Interviewer: A methionine, with its flexible, sulfur-bearing side chain, sits among polar neighbours on a helix of the target, adenylate cyclase from Abyssicoccus albus.

The target sequence, possibly a single domain, is: MQEIEIEFKNMLIKSEYKQLLNHYFDVTKCHPIIQINEYFDTYDNDLTTNKIALRIRTIDDNKELTLKIPSTNQNQNIEINEMVQFDTLTHFEQLNDMMKQHLKQYEIEALSFCSLGKIKTTRYEKELDNELLVLDHTEFPNFEDYELEFEVNHHDNGLKKFNALLNQHHIPVRKANPKIKRFMDHL

The starting minibinder, 67 residues long, is: SREEAFAELSQRAMAAVEDFIAEHPEETRGADITFDPLRPDDFHEITARIKMPDGREKIFVLQEDLN

A model of the two together, with the target as the first chain:
């Protein structure tokens, strides 16, 4: 039985990002993960209006189509992932049957999609004592930012470690909104 | 057809999740549900994962051999 993933996030300025990168990584020996996330909606914003997210995430030659849908029953969140070979999404029929059926609950079917834009994330990851330290440099169409993430096994112990890391490097606490929210706020 | 086989497997996966939720409504309130299809040429599989807020996880692995 797996535990719930617990994640702490903090926005960084560029100098703090560089400080952490140099402290935890040997950039001459490691390769970051380059993630391209492209988000899609209909012309009328049918997905965004229903708090639905549809994206293609590209890492190297691997493309993953993801549909995220809130469920109104019991406050559940549904995520459907599929590896795909196409570079972009333009038609409803490109979705698999599971995705189509979940969208039909919102009366979304037989529609064309258009791109909302691309987000490029350069990600460095390091495992520390079975927990994960993540540094993200994200490039949006009109801006860029930097983010620290720390995935932990236990809330109280993980929070203590996260705050100690911030204090050690003199990084103030800065709320980190989700990347998609930051993207949509700057359109 | 292969698409019909995937559609049938998909329905089985969704039904298994719905049945579990119906039997455990309090435990699954606010759960994160993930479906991960795997469709090589001779084999279909869907892993359905229910990640409950208390840290427990229920996993269904549904398979169909196309040969």
């Amino acid at each position: 039985m797996q535990e719930i993933e617990i994640e702490f996030k903090n926005m960084l300025i560029k100098s703090e990002y560089k400080q952490l990168l140099n402290h935890y990584f040997d950039v001459t020996k490691c390769h970051p993960i380059i993630q391209i996330n492209e988000y899609f909606d209909t012309y009328d914003n049918d997905l965004t209006t229903n708090k639905i997210a549809l994206r293609i995430r590209t890492i190297d030659d691997n493309k993953e189509l993801t549909l995220k849908i809130p469920s109104t029953n019991q406050n559940q969140n549904i995520e459907i992932n599929e590896m795909v070979q196409f570079d972009t999404l333009t038609h409803f029929e490109q979705l698999n049957d599971m995705m189509k059926q979940h969208l039909k609950q919102y009366e979304i079917e037989a529609l064309s999609f258009c791109s909302l834009g691309k987000i490029k994330t350069t990600r460095y990851e390091k495992e520390l004592d079975n927990e994960l330290l993540v540094l993200d440099h994200t490039e949006f169409p009109n801006f860029e930012d930097y983010e620290l993430e720390f995935e932990v096994n236990h809330h109280d112990n993980g929070l203590k470690k996260f705050n100690a890391l911030l204090n050690q490097h003199h990084i103030p606490v800065r709320k980190a909104n989700p990347k998609i929210k930051r993207f949509m706020d700057h359109l | 057809s292969r698409e019909e086989a995937f559609a049938e497997l998909s329905q089985r996966a969704m039904a298994a999740v719905e049945d579990f939720i119906a039997e455990h409504p309090e435990e699954t309130r606010g759960a994160d549900i993930t479906f991960d299809p795997l469709r090589p040429d001779d084999f279909h599989e869907i892993t359905a994962r229910i990640k409950m807020p208390d840290g427990r996880e229920k996993i269904f692995v549904l398979q169909e051999d196309l040969n």

How should we read the results?

Designer: However plausible they seem, the structures and binding effects are computed, not measured. Each round compares a variant with the parent, the best design so far.

Interviewer: Round one changes the binder's first helix with E3R, reversing a charge. What happens?

Designer: The starting design has no reliable placement on the target, so Glu3 has no known partner. The variant is a poorer predicted binder. It also lacks a dependable pose, so contacts cannot explain the loss.

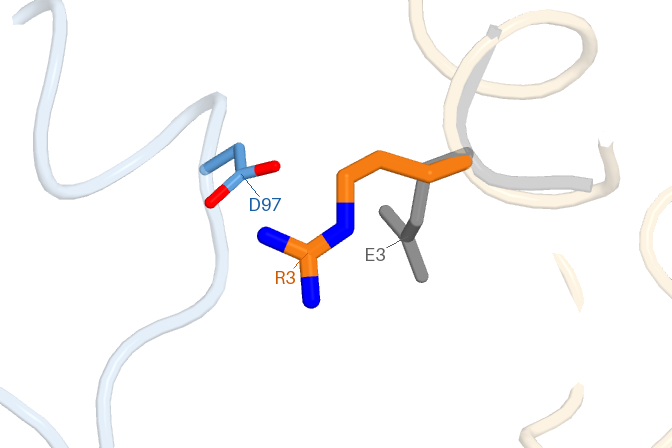
E3R near target Asp97, with the old binder laid onto the new pose, the old side chain gray, the new one orange and target residues blue. The close-ups each come from a single predicted structure, whose polar contacts are dashed; some don't hold up in repeat predictions, and the text doesn't count them.

Interviewer: What about I46T, in the binder's second strand?

Designer: Ile46 has no assignable contacts either. This change comes out behind in the prediction, with placement still uncertain. Threonine keeps the branched shape but is smaller and more polar, so lost hydrophobic surface may matter.

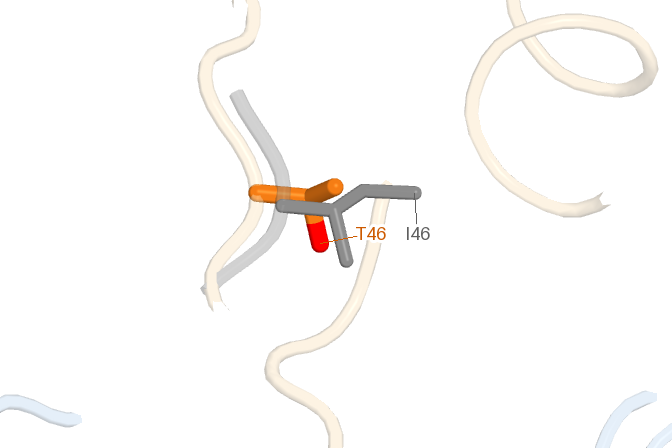
I46T, with the old binder laid onto the new pose and no target residue close enough to draw.

Interviewer: Round three pairs G30N, in a binder loop, with M52F in the second strand.

Designer: Neither Gly30 nor Met52 has an established partner. The pair comes out about level in the prediction, and the parent stays. The added amide and aromatic ring bring no settled interface.

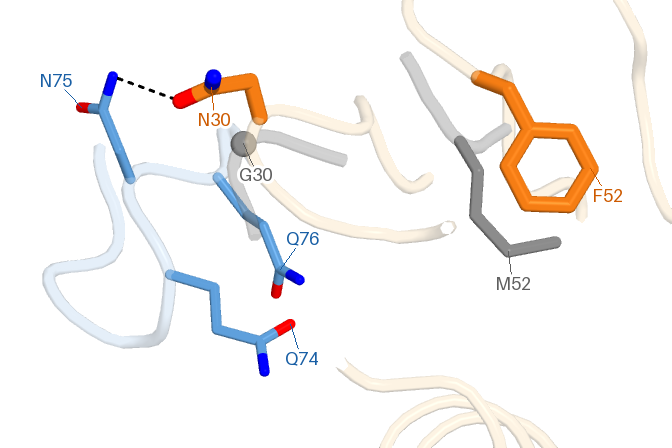
G30N and M52F, with target Gln74, Asn75 and Gln76.

Interviewer: How does T28S fare, removing a methyl group from a binder loop?

Designer: What Thr28 touches is unclear at this stage. Serine makes a poorer predicted binder. Its pose is just as doubtful, leaving the cause open.

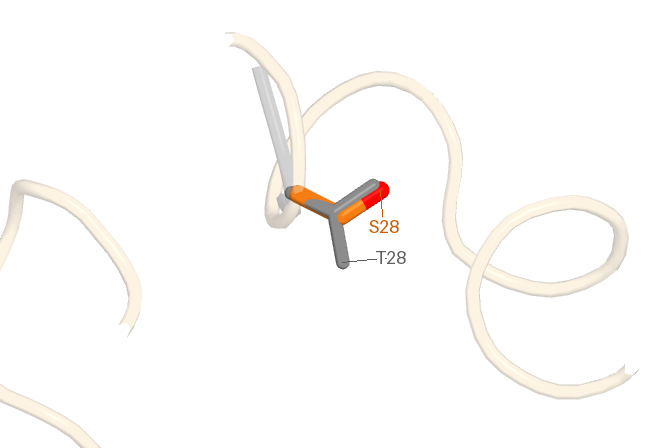
T28S, with the old binder overlaid on the new pose and no target residue within drawing range.

Interviewer: And F35L, in the binder's first strand?

Designer: Phe35 cannot be placed against the target with confidence. The leucine version falls behind in the prediction and remains unplaced. Both residues are hydrophobic, so the ring's size or flatness may be useful.

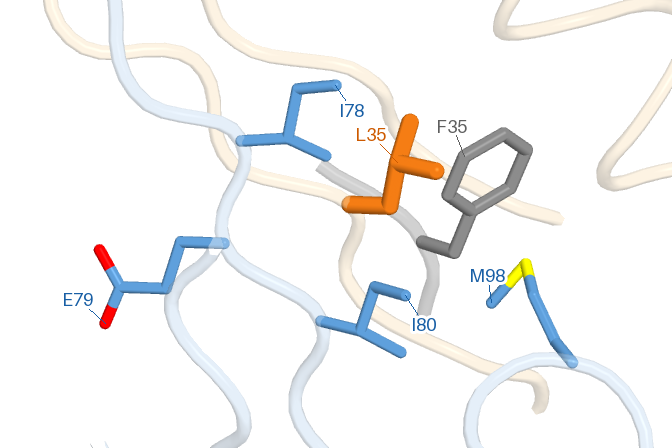
F35L, with target Ile78, Glu79, Ile80 and Met98.

Interviewer: Round six combines F6W, in the binder's first helix, with R39Q in a loop.

Designer: There are no trustworthy contacts for Phe6 or Arg39. The result is a poorer predicted binder, again without a clear pose. The larger ring, the lost charge or both could be responsible.

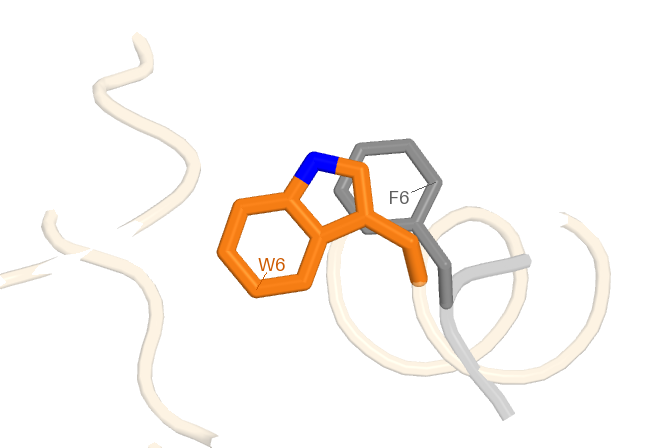
F6W, with the old binder laid onto the new pose and no target residue near enough to show.

Interviewer: What does I33K do in the binder's first strand?

Designer: Ile33 has no defined partner in this parent. In the prediction, lysine comes out behind. A charged side chain may be a poor substitute for a branched hydrophobic one that favors strands, but there is no reliable interface to check that against.

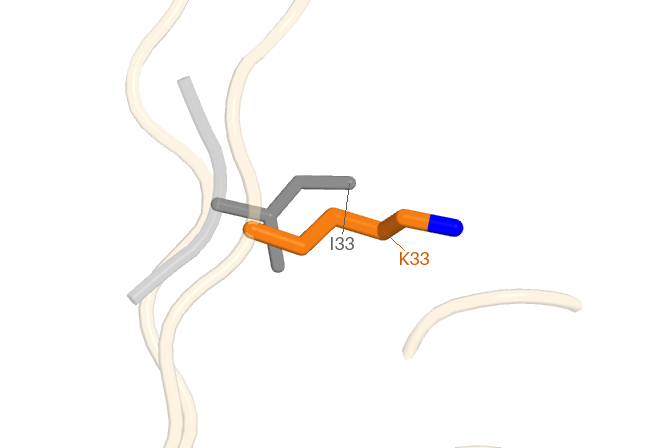
I33K, with the old binder superimposed on the new pose and no target residue close enough to draw.

Interviewer: Round eight changes two binder neighbours, A31G in a loop and D32N in the first strand.

Designer: Ala31 and Asp32 likewise have no assignable contacts. This variant is a far better predicted binder and becomes the parent. It has a defined pose, in which binder Gly31 makes a backbone-to-backbone hydrogen bond with target Asn77, and binder Asn32 hydrogen-bonds to the same residue. Glycine may let the loop turn into position for strand pairing, while removing a negative charge may suit this acidic region of the target. The round cannot separate those effects.

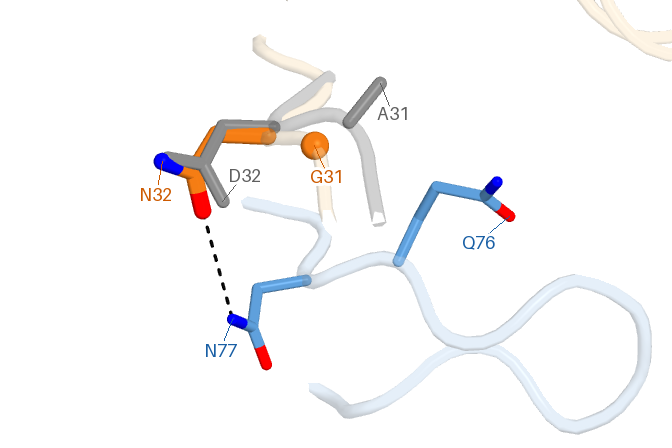
A31G and D32N, with target Gln76 and Asn77.

Interviewer: From that parent, what follows from F6H and A7S in the first helix?

Designer: Binder Phe6 rests against target Asn96 and Asp97, and binder Ala7 also meets Asp97. The pair comes out far behind in the prediction. The defined pose disappears. Both replacements are more polar and may weaken the helix's packing, though neither can be blamed alone.

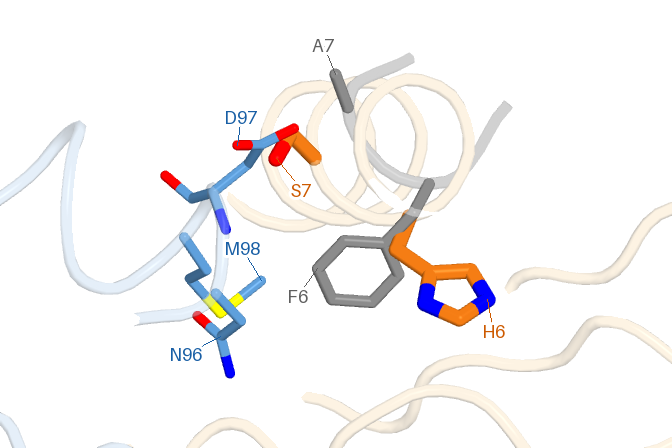
F6H and A7S, with the variant laid onto the parent's pose beside target Asn96, Asp97 and Met98.

Interviewer: Round ten restores the first strand's aspartate with N32D and adds R39K in the loop.

Designer: Binder Asn32 hydrogen-bonds to target Asn77, while binder Arg39 forms a salt bridge with target Glu82. This is a much poorer predicted binder. It loses its reliable placement despite keeping Gly31. Lysine preserves the positive charge, which makes the returning aspartate a reasonable suspect, but arginine's reach and geometry could matter too.

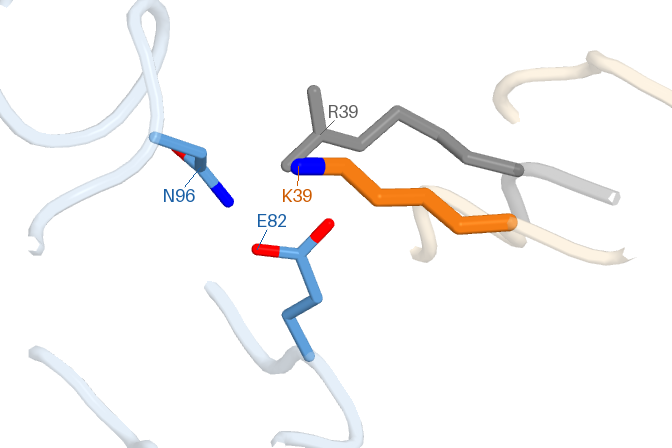
R39K, with the variant laid onto the parent's pose beside target Glu82 and Asn96.

Interviewer: What about an aromatic residue in the first strand, I33Y?

Designer: Binder Ile33 lies against target Gln76 and Ile78, and its backbone pairs with target Asn77 and Glu79. Tyrosine comes out behind in the prediction. The binder adopts another pose, with its Tyr33 touching target Gln2 and Ile4 and making a backbone hydrogen bond with target Glu5. Taken with the lysine result, this suggests a preference for a compact hydrophobic side chain.

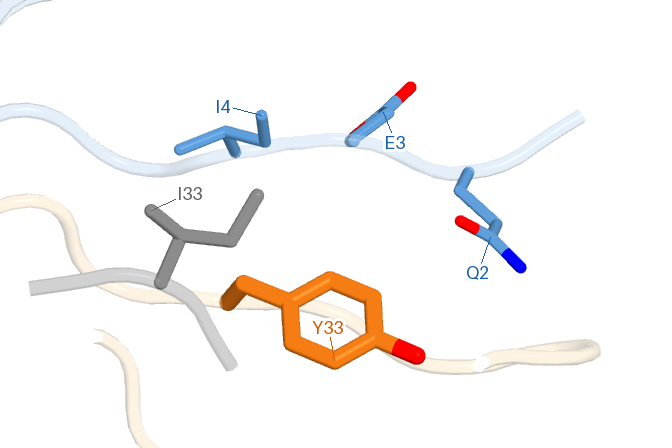
I33Y, with the old binder laid onto the new pose beside target Gln2, Glu3 and Ile4.

Interviewer: Round twelve enlarges a residue in the first helix with A7I.

Designer: Binder Ala7 sits against target Asp97. The isoleucine variant is a poorer predicted binder. It docks differently, with its Ile7 contacting target Leu159. The branched side chain may not fit the space alanine occupies, though the shift makes a local explanation uncertain.

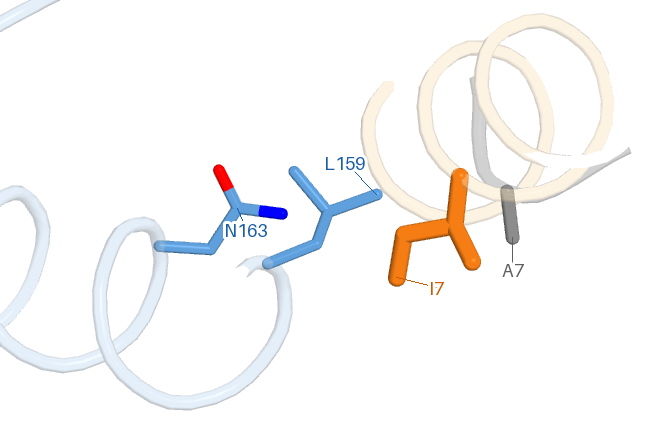
A7I, with the old binder overlaid on the new pose beside target Leu159 and Asn163.

Interviewer: Further along that helix, what does I21T do?

Designer: Binder Ile21 presses against target Gln76. Threonine comes out ahead in the prediction and is carried forward. Binder Thr21 only grazes Gln76, and binder Ile33 loses its packing with target Ile78. A smaller, polar residue may sit more comfortably beside glutamine, but the contacts alone do not explain the gain.

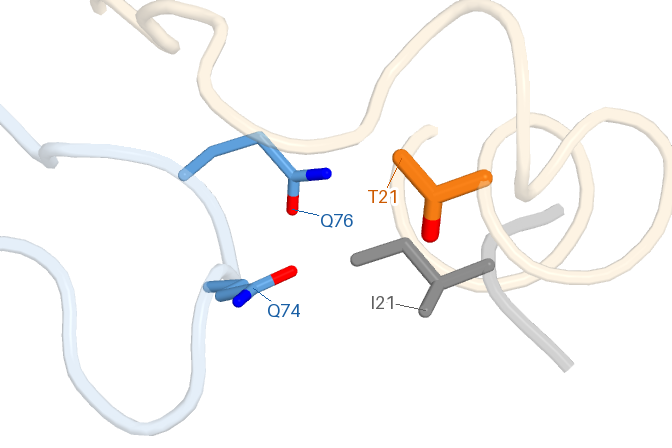
I21T, with target Gln74 and Gln76.

Interviewer: And Q11D, in the same helix?

Designer: Binder Gln11 hydrogen-bonds to target Gln101. With aspartate, the design is a poorer predicted binder. The bond is gone, and binder Asp11 hardly reaches that glutamine. It is probably too short, and its charge may also be unwelcome.

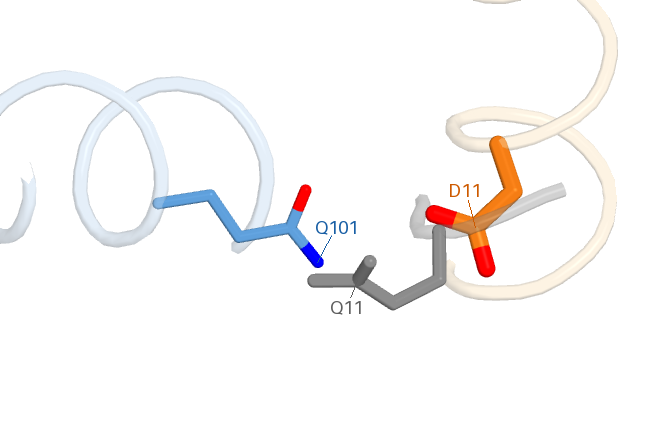
Q11D, with target Gln101.

Interviewer: Round fifteen makes a single change in the first strand, N32T.

Designer: Binder Asn32 still has its hydrogen bond to target Asn77. The variant lands far behind in the prediction. Threonine touches Asn77 without that bond. Extra packing, of binder Phe6 against target Met98 and binder Ile33 against target Ile78, does not compensate. This isolates position 32 and suggests that the asparagine amide matters, since threonine has less reach and aspartate's charged side chain cannot donate a hydrogen bond.

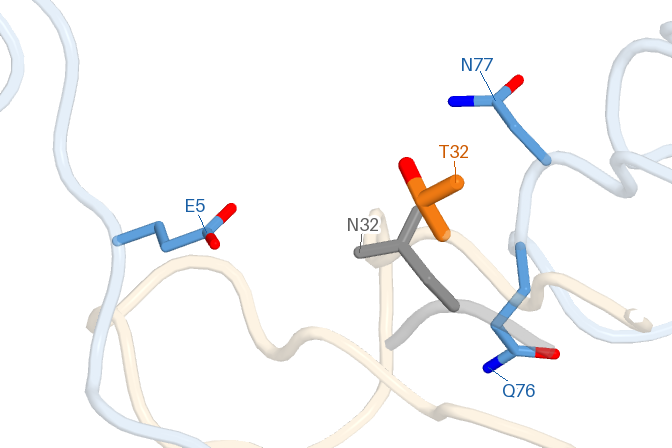
N32T, with target Glu5, Gln76 and Asn77.

Interviewer: What happens with P37I, further along that strand?

Designer: Binder Pro37 makes only glancing contact with target Asn81, Glu82 and Asn96. Isoleucine gives a far better predicted binder, which becomes the parent. Its Ile37 forms a backbone-to-backbone hydrogen bond with target Asn81 and packs against target Glu82. Proline lacks a backbone NH, so a strand-favoring replacement probably extends the pairing. The gain comes despite binder Asp36 now lying near the like-charged target Glu64.

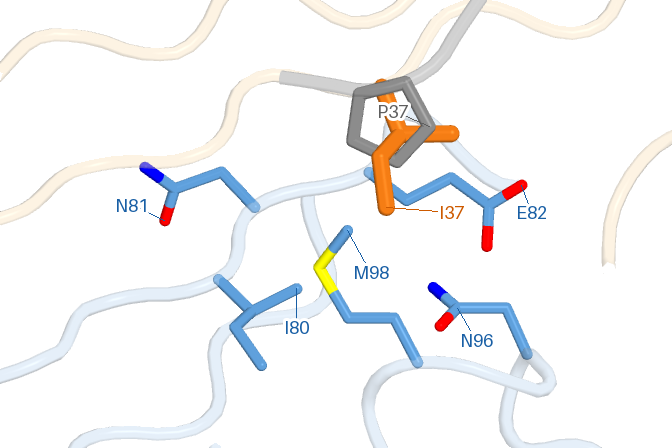
P37I, with target Ile80, Asn81, Glu82, Asn96 and Met98.

Interviewer: Which design is best overall?

Designer: The one carrying I21T, A31G, D32N and P37I. It is a far better predicted binder than the start, with a confidently modelled interface.

Its sequence is: SREEAFAELSQRAMAAVEDFTAEHPEETRGGNITFDILRPDDFHEITARIKMPDGREKIFVLQEDLN

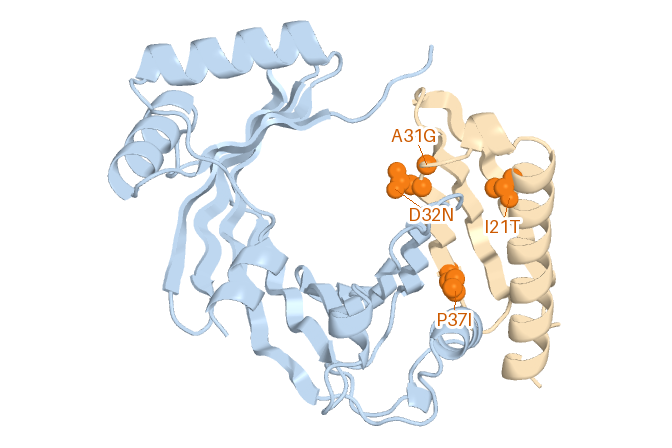
The whole final complex, with the target pale blue, the binder pale orange and side chains that differ from the start as orange spheres.

Interviewer: So what does this target want from a binder?

Designer: The predictions favor a strand that pairs with the target's backbone at Asn77, Glu79 and Asn81, here through binder Gly31, Ile33, Phe35 and Ile37. Along that binder strand, they favor asparagine at 32, a compact hydrophobic residue at 33, an aromatic ring at 35 against target Ile78 and Ile80, and a strand-forming residue with a backbone NH at 37.

Beside the strand, target Met98 is the hydrophobic centre, contacted by binder Ser10, Met14, Phe35 and Ile46, while binder Phe6 covers target Asn96 and Asp97. Around it, the modelled polar contacts join binder Gln11 to target Gln101, binder Thr28 to target Gln76, and binder Arg39 to target Glu82. Threonine is preferred to isoleucine at binder position 21. The individual contributions of binder Phe6, Gly31 and Arg39 remain uncertain, because none is changed alone.

In the binder, the predictions argue against proline at 37, losing the amide at 32, lysine or tyrosine at 33, added bulk at 7 and a short acidic side chain at 11.